# Designing a minibinder against a vesicle-fusing ATPase

The target was the vesicle-fusing ATPase of Jatropha curcas.

Target sequence: MGPMLMSSYVDESKHSLRKLFDDATNDYKKYGDQSPLHMIIFDEIDSFTQGSGIVHQLFGMIDDVNACNNIFIIGTTSRMDLVDESLLRPGRLDLRIEIGIPNEKGRVNILKIHTQRMNHCGLLHSDVNLEQIASMTVGWTGAELASAVNSALSHAIVRADPNMLGQVNKKQIRVKQADFLHGVRVSIHDK

Starting binder: EEPEQVETIQDADEVVEVVSEFIPDLSDKDARRVLRVFRSLVRKADASDGDAVILIFIRRRRRR

Modelled complex:
């Protein structure tokens, strides 16, 4: 199992990064083409700046592993505009996968993610049909779907306690399909 | 700041096909590891607010 994450702490990241690369190069030296794959993952790679020293260390290590073919480096970001351009040069992190606007299957999966806690807590009414909500939300982002789910929950809470007195038993709250339809409608108007 | 190879996915399952085009000699075990990692990254991105991009460095595959 290769390393999964890189810490955002500058000085600790330098030491950890060196060890990760050394482990991979030592495996390649020992096993050659039979070396296991080493995966190194940088979450929020845009948080690394050129002045931090970590970016320069990463460049050197990426450039140094030209002789090794057992290393797979992954960076993620939600702020592509903030990623240090030196990381994007050919031969470095130059393969780009964009997470696009989800299709209908993707939207069902996103809705399942955002309703998972409600489902585990018994808050979802049996009439909930997430496939219907996905079919109605063509072109929506995951964030917009999350907002609609939050609006549905708020709507269900208000139905259960319309005077906002805070006296509602949790077992009285059921988020129904109508609440999700309301959440979708509210999000459309806010656009 | 010039993307050389850009792929767009709309569903986490699509990531396997995209990654397979760049690492064609993966064992079944390594492919499952890669898929698990990318599905996790896609789920995190889908839950976040904003566009998400995965940047990859792949040295040439071990055998061709």
């Amino acid at each position: 199992m290769g390393p999964m994450l890189m810490s955002s702490y500058v000085d600790e990241s330098k030491h950890s990064l060196r060890k990760l690369f050394d482990d991979a190069t030592n495996d390649y030296k020992k096993y050659g083409d039979q070396s296991p794959l080493h995966m190194i993952i940088f979450d929020e790679i845009d948080s690394f700046t050129q002045g931090s020293g970590i970016v320069h260390q990463l460049f050197g290590m990426i450039d140094d592993v030209n002789a090794c073919n057992n290393i797979f480096i992954i960076g993620t970001t939600s702020r592509m505009d903030l990623v240090d351009e030196s990381l994007l040069r050919p031969g470095r992190l130059d393969l780009r996968i964009e997470i696009g606007i989800p299709n209908e299957k993707g939207r069902v999966n996103i809705l399942k993610i955002h309703t998972q806690r409600m489902n585990h807590c018994g808050l979802l009414h049996s009439d909930v049909n997430l496939e219907q909500i996905a079919s109605m939300t063509v072109g929506w982002t995951g964030a917009e779907l999350a907002s609609a789910v939050n609006s549905a929950l708020s709507h269900a809470i208000v139905r259960a306690d319309p005077n906002m007195l805070g006296q509602v038993n949790k077992k009285q709250i059921r988020v129904k399909q109508a609440d999700f339809l309301h959440g979708v409608r509210v999000s459309i108007h806010d656009k | 700041e010039e993307p050389e190879q850009v792929e767009t996915i709309q569903d986490a399952d699509e990531v396997v096909e995209v990654v397979s085009e760049f690492i064609p000699d993966l064992s079944d075990k390594d492919a499952r590891r890669v898929l698990r990692v990318f599905r996790s990254l896609v789920r995190k991105a889908d839950a976040s607010d904003g566009d998400a991009v995965i940047l990859i460095f792949i040295r040439r595959r071990r055998r061709r």

Every structure and binding effect described here was computed, and none was measured.

## Trial 1

In silico, E1→D/A52→G left affinity about where it was, so the starting binder remained the incumbent. Binder position 1 had no stable contact with either side chain. A52, in the binder's second strand, had packed against target I99 and shared a backbone hydrogen bond with it, whereas glycine only grazed target T77 and I99. That local loss was apparently tolerable.

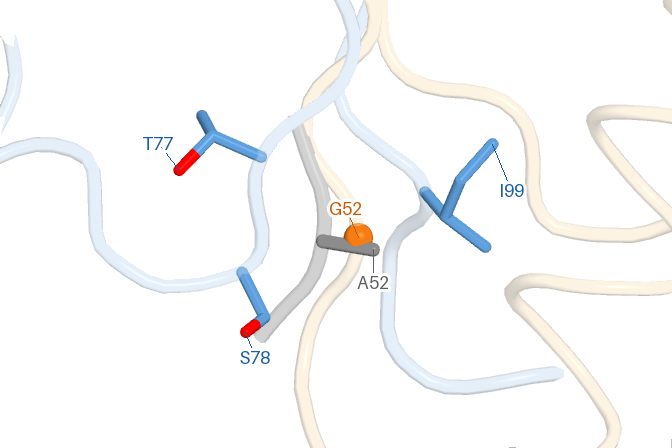
The A52→G swap beside target T77, S78 and I99, with the old side chain in gray, the new in orange and target residues in blue. Throughout, dashed lines are the polar contacts of just the one model drawn; a bond that most other predictions lack is treated as absent in the text.

## Trial 2

The E7→Y/Q10→S/R59→Q variant was predicted to gain affinity and became the incumbent. In the binder's first strand, Y7 kept the backbone bonds to target R96 and E98 and added packing on target L95, a hydrophobic partner suited to an aromatic ring. S10 stayed against target P102 and N103 but lost a hydrogen bond to the I101 backbone. Q59 held target N66 while releasing A67, C68 and N69. The tyrosine offered the likeliest explanation, although no swap was tested alone.

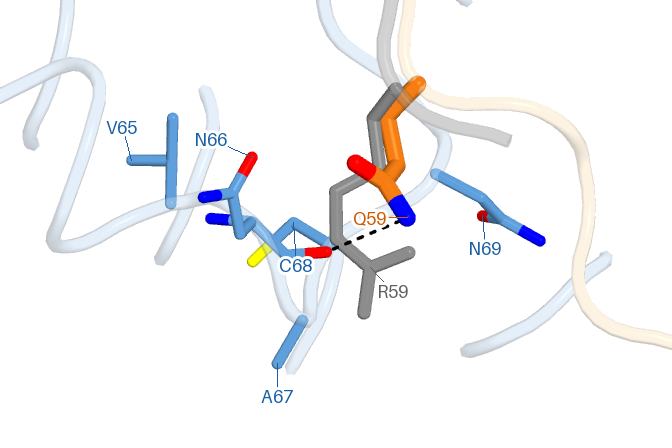
The R59→Q swap beside target V65 through N69.

## Trial 3

Swapped into the incumbent, V18→L/L41→Y impaired modelled binding and was dropped. L18, in the binder's first helix, lay against target I97 as valine had. In the second helix, Y41 kept leucine's contact with target T76 and hydrogen-bonded to target D43, but binder K44 lost its salt bridge to that aspartate. The new bond may have displaced a more useful one.

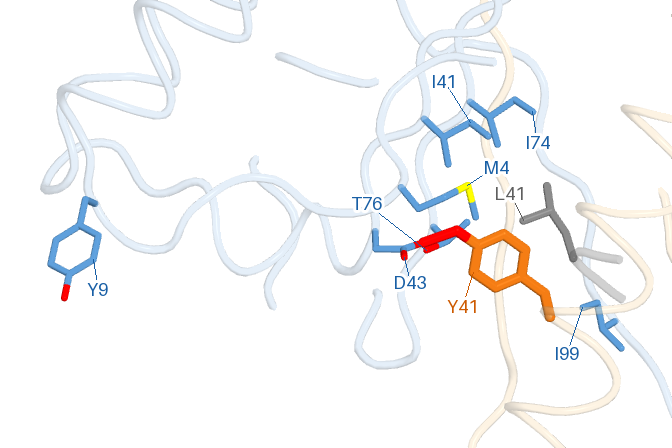
The L41→Y swap among target I41, D43, I74 and T76.

## Trial 4

The change was F57→N/R61→W, and the computed hold was neither appreciably tighter nor looser, so the incumbent stood. F57, in the binder's second strand, had nestled among target I62, I73, G91, R92 and L93. Asparagine kept the backbone pairing with I73 but replaced most of the packing with hydrogen bonds to target N66 and the G91 and R92 backbone. Binder loop position 61 moved from target N69 to I71 and F72. These gains may have offset the missing phenyl ring.

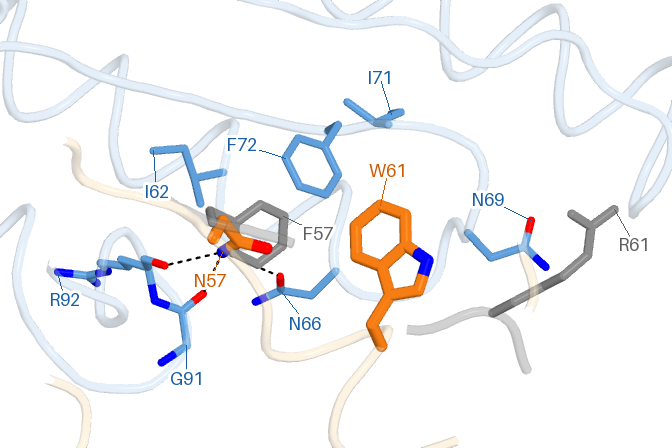
The F57→N/R61→W swaps near target I62, N66, I71, F72, G91 and R92.

## Trial 5

Introduced into the binder, Q5→W/L55→H compromised predicted affinity and was not kept. W5, in the opening loop, gained packing on target L95 but lost a backbone bond to D94. L55, in the second strand, had sat among target M80, V83, L88, L93 and R96. Histidine lost V83, L88 and L93, its backbone partner switched from target G75 to T77, and the pose shifted. A polar ring probably suited this largely hydrophobic pocket poorly.

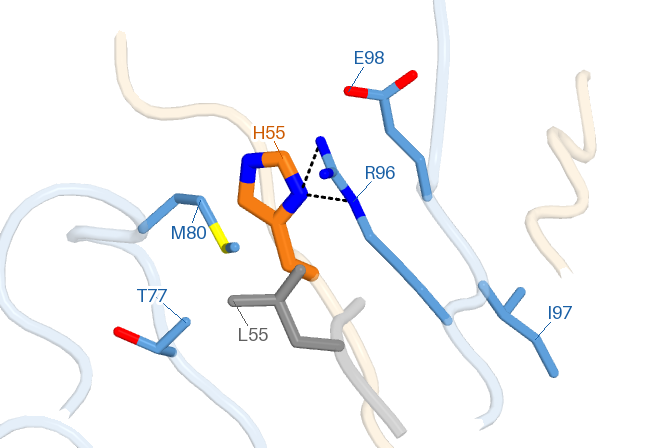
The L55→H swap near target T77, M80, R96 and E98, with the old binder overlaid on the new pose.

## Trial 6

In silico, V6→I/I9→R/R64→A lowered affinity sharply and was discarded. I9, in the binder's first strand, had packed on target I97 and I99 and made backbone bonds to E98 and G100. Arginine merely brushed I99 and G100, and neighbouring binder S10 lost its backbone bond to target N103. I6 kept target E98 but not R96, and position 64 made no lasting contact either way. Placing a charge against hydrophobic strand residues was the most plausible cause.

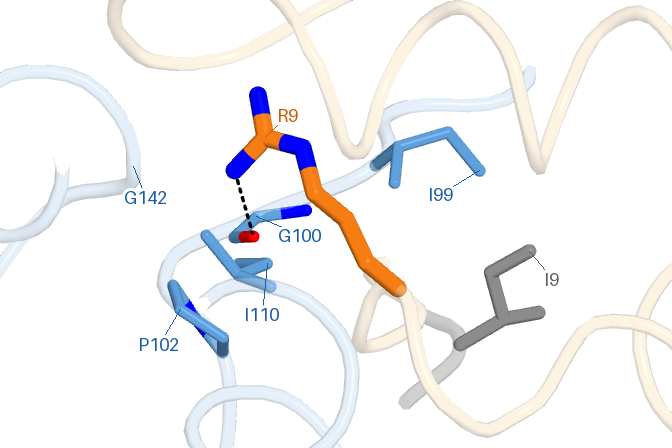
The I9→R swap near target I99, G100, P102 and I110, with the old binder overlaid on the new pose.

## Trial 7

The V6→E/F38→I/D46→Y variant was expected to lose affinity, and the incumbent stayed. E6 formed a salt bridge with target R96 but stopped packing on E98, whose like charge may have repelled it. In the binder's second helix, I38 met target I74 as phenylalanine had, while Y46 reached beyond target I110 to I99 and P102. Despite the added contacts the design fared worse, and no single swap could be blamed.

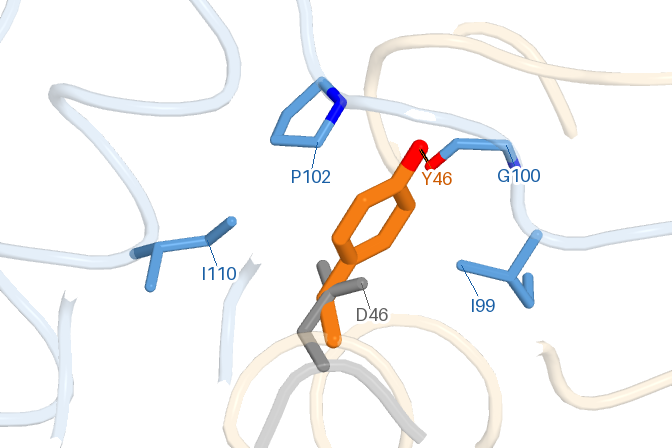
The D46→Y swap beside target I99, G100, P102 and I110.

## Trial 8

Swapped into the incumbent, E14→Q/G50→A boosted predicted binding, and both swaps were carried forward. Position 14, in the binder's first helix, only skimmed target N103 before and after. Loop residue A50 came lightly against target S78 and A143, where glycine had made no stable contact, and the backbone of binder D46 gained a hydrogen bond to target H114. Alanine may have stiffened the loop, but such faint contacts explained little.

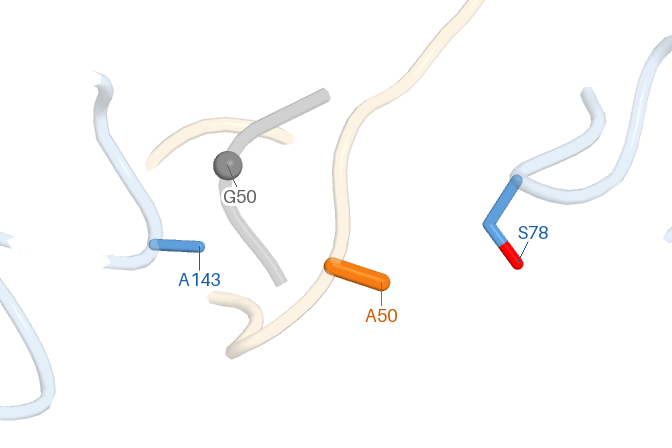
The G50→A swap near target S78 and A143, with the old binder overlaid on the new pose.

## Trial 9

The change was F22→E/K29→L/A45→V, and the modelled hold was much looser, so it was rejected. E22, in the binder's first helix, still lay on target L95, setting a charge against a hydrophobic side chain. In the second helix, L29 lost lysine's slight contact with target P3, and V45 pressed more fully on target I99. Hydrogen bonds from binder R43 to target Q116 and binder D46 to target H114 disappeared. Either the charge or crowding at position 45 could have contributed.

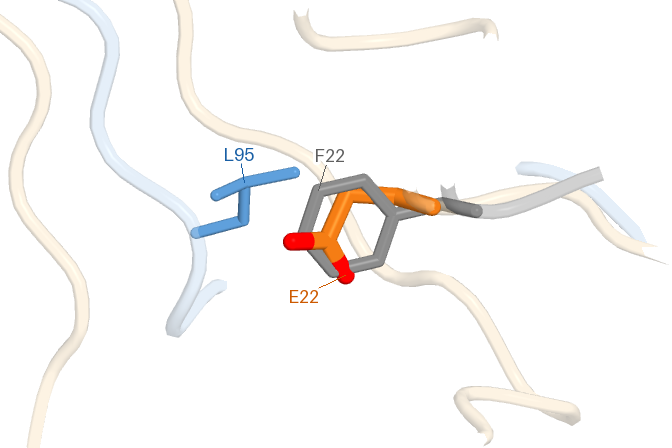
The F22→E swap against target L95.

## Trial 10

Introduced into the binder's second helix, L41→A/K44→R severely compromised computed affinity and was set aside. L41 had rested on target I74 and T76, while alanine scarcely reached T76. Binder V37 and F38 also came away from target M39 and I74, respectively. Because R44 preserved the salt bridge to target D43, suspicion fell on the lost leucine, which may have seated the helix on the target's sheet.

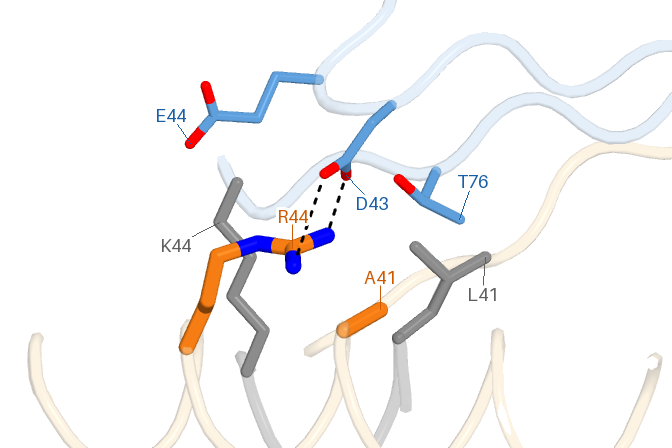
The L41→A/K44→R swaps near target D43, E44 and T76, with the old binder overlaid on the new pose.

## Trial 11

In silico, F22→N/I56→A made little difference to affinity, and the incumbent was retained. Binder N22 remained against target L95, so an aromatic ring there appeared dispensable in this setting. A56, in the second strand, kept target L95, lost I97 and added a backbone bond to D94, while binder F38 picked up I97. The bonds to target Q116 and H114 vanished again, suggesting that their loss alone had not caused the drop in trial 9.

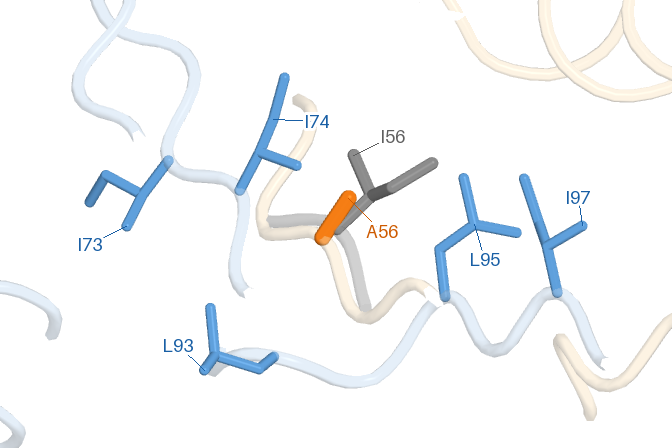
The I56→A swap among target I73, I74, L93, L95 and I97.

## Trial 12

The E2→Y/Y7→Q/Q59→N variant was predicted to lose affinity and went no further. Binder Y2 found a new contact with target E85, and N59 packed on target C68 and N69 as glutamine had in the incumbent. Q7, however, gave up both the packing on target L95 and the backbone bond to R96. This fitted trial 2 in suggesting that tyrosine helped secure the first strand, though again it was not isolated.

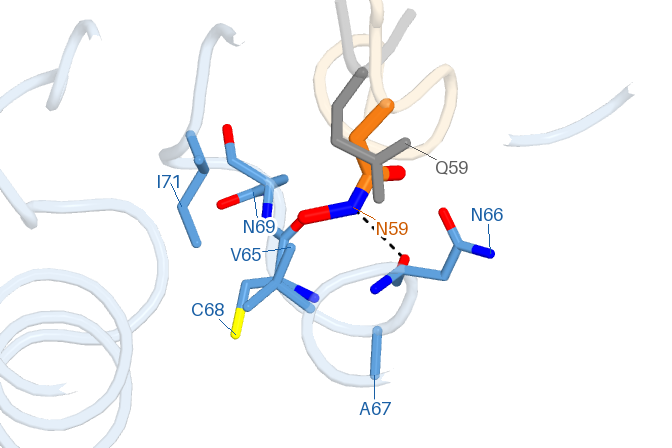
The Q59→N swap beside target V65 through N69 and I71.

## Trial 13

Swapped into the incumbent, K44→R/I56→V strengthened modelled binding, and the variant took its place. Binder R44 kept the salt bridge to target D43. Like alanine before it, V56 released target I97 and made backbone bonds to both D94 and L95. Binder T8 gained a hydrogen bond to target E98, and binder L26 met target F72. Valine, compact and strand-favoring, may have eased the pairing. The result also pointed further toward L41→A as the problem in trial 10.

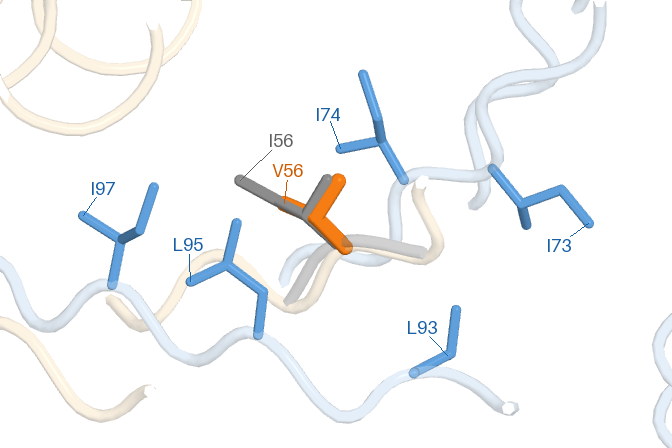
The I56→V swap among target I73, I74, L93, L95 and I97.

## Trial 14

The change was V56→Q/R64→K, and the predicted hold was far looser, leaving the incumbent in place. Binder Q56 abandoned target D94 and L95, bonding instead to the G75 backbone and lying against M80, L88 and R96, all partners of binder L55 in the incumbent. The pose shifted, which suggested that the strand had slipped out of register around a long polar side chain. At the binder's tail, K64 lost only a glancing contact with target A67.

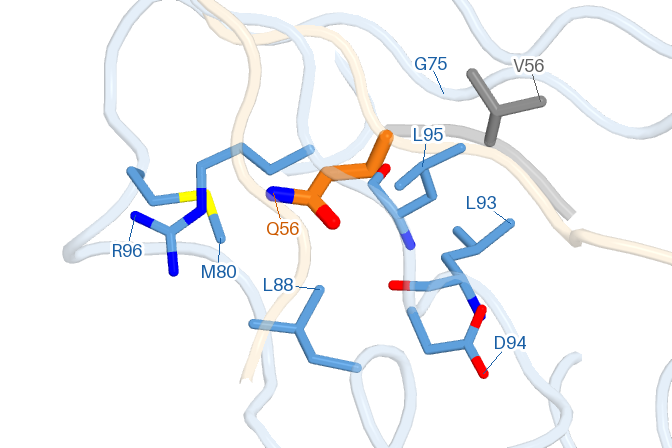
The V56→Q swap among target G75, M80, L88, D94, L95 and R96.

## Trial 15

Introduced into the binder, S27→K/D30→N reduced expected affinity and was not adopted. Loop position 27 had no stable contact before or after, while N30, in the second helix, newly touched target M4. Farther away, binder V15 left target I97 and binder R43 lost its bond to target Q116. The contacts at the swapped positions did not account for the decline.

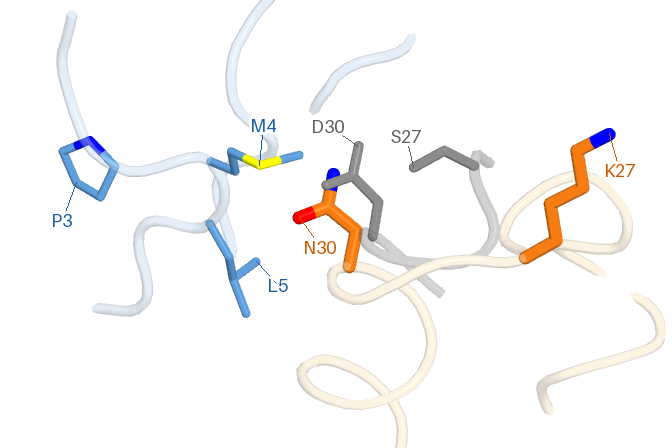
The S27→K/D30→N swaps near target P3, M4 and L5.

## What the target wanted

The best design came from trial 13 and carried E7→Y/Q10→S/E14→Q/K44→R/G50→A/I56→V/R59→Q. It was predicted to bind far better than the starting binder, with a confidently modelled interface.

Final binder: EEPEQVYTISDADQVVEVVSEFIPDLSDKDARRVLRVFRSLVRRADASDADAVILVFIQRRRRR

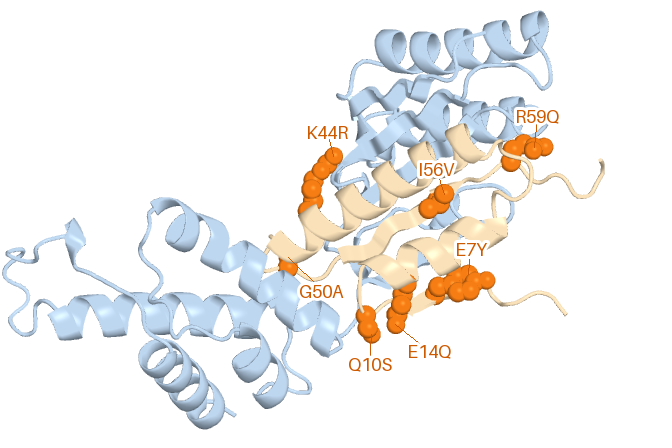
The final complex, with the target in pale blue, the binder in pale orange and side chains that differ from the start as orange spheres.

The predictions favored two binder strands paired with the target's backbone, the first along target R96 to G100 and the second joining target I73 to T77 with D94 to I99. On the first strand, they favored tyrosine at binder position 7 against target L95 and a hydrophobic residue at 9 against target I97 and I99. On the second, they favored leucine at 55 in the pocket around target M80, V83, L88 and L93, and a compact nonpolar residue, preferably valine, at 56. Binder F57 packed widely, though asparagine was tolerated alongside W61.

In the binder's second helix, the predictions favored leucine at 41 over target I74 and a basic residue at 44 facing target D43. They disfavored designs with a charge at binder position 9 or 22, histidine at 55, glutamine at 56, or alanine or tyrosine at 41. Because every swap came with others, these preferences remained inferences, but preserving strand register and hydrophobic packing appeared to matter more than adding contacts.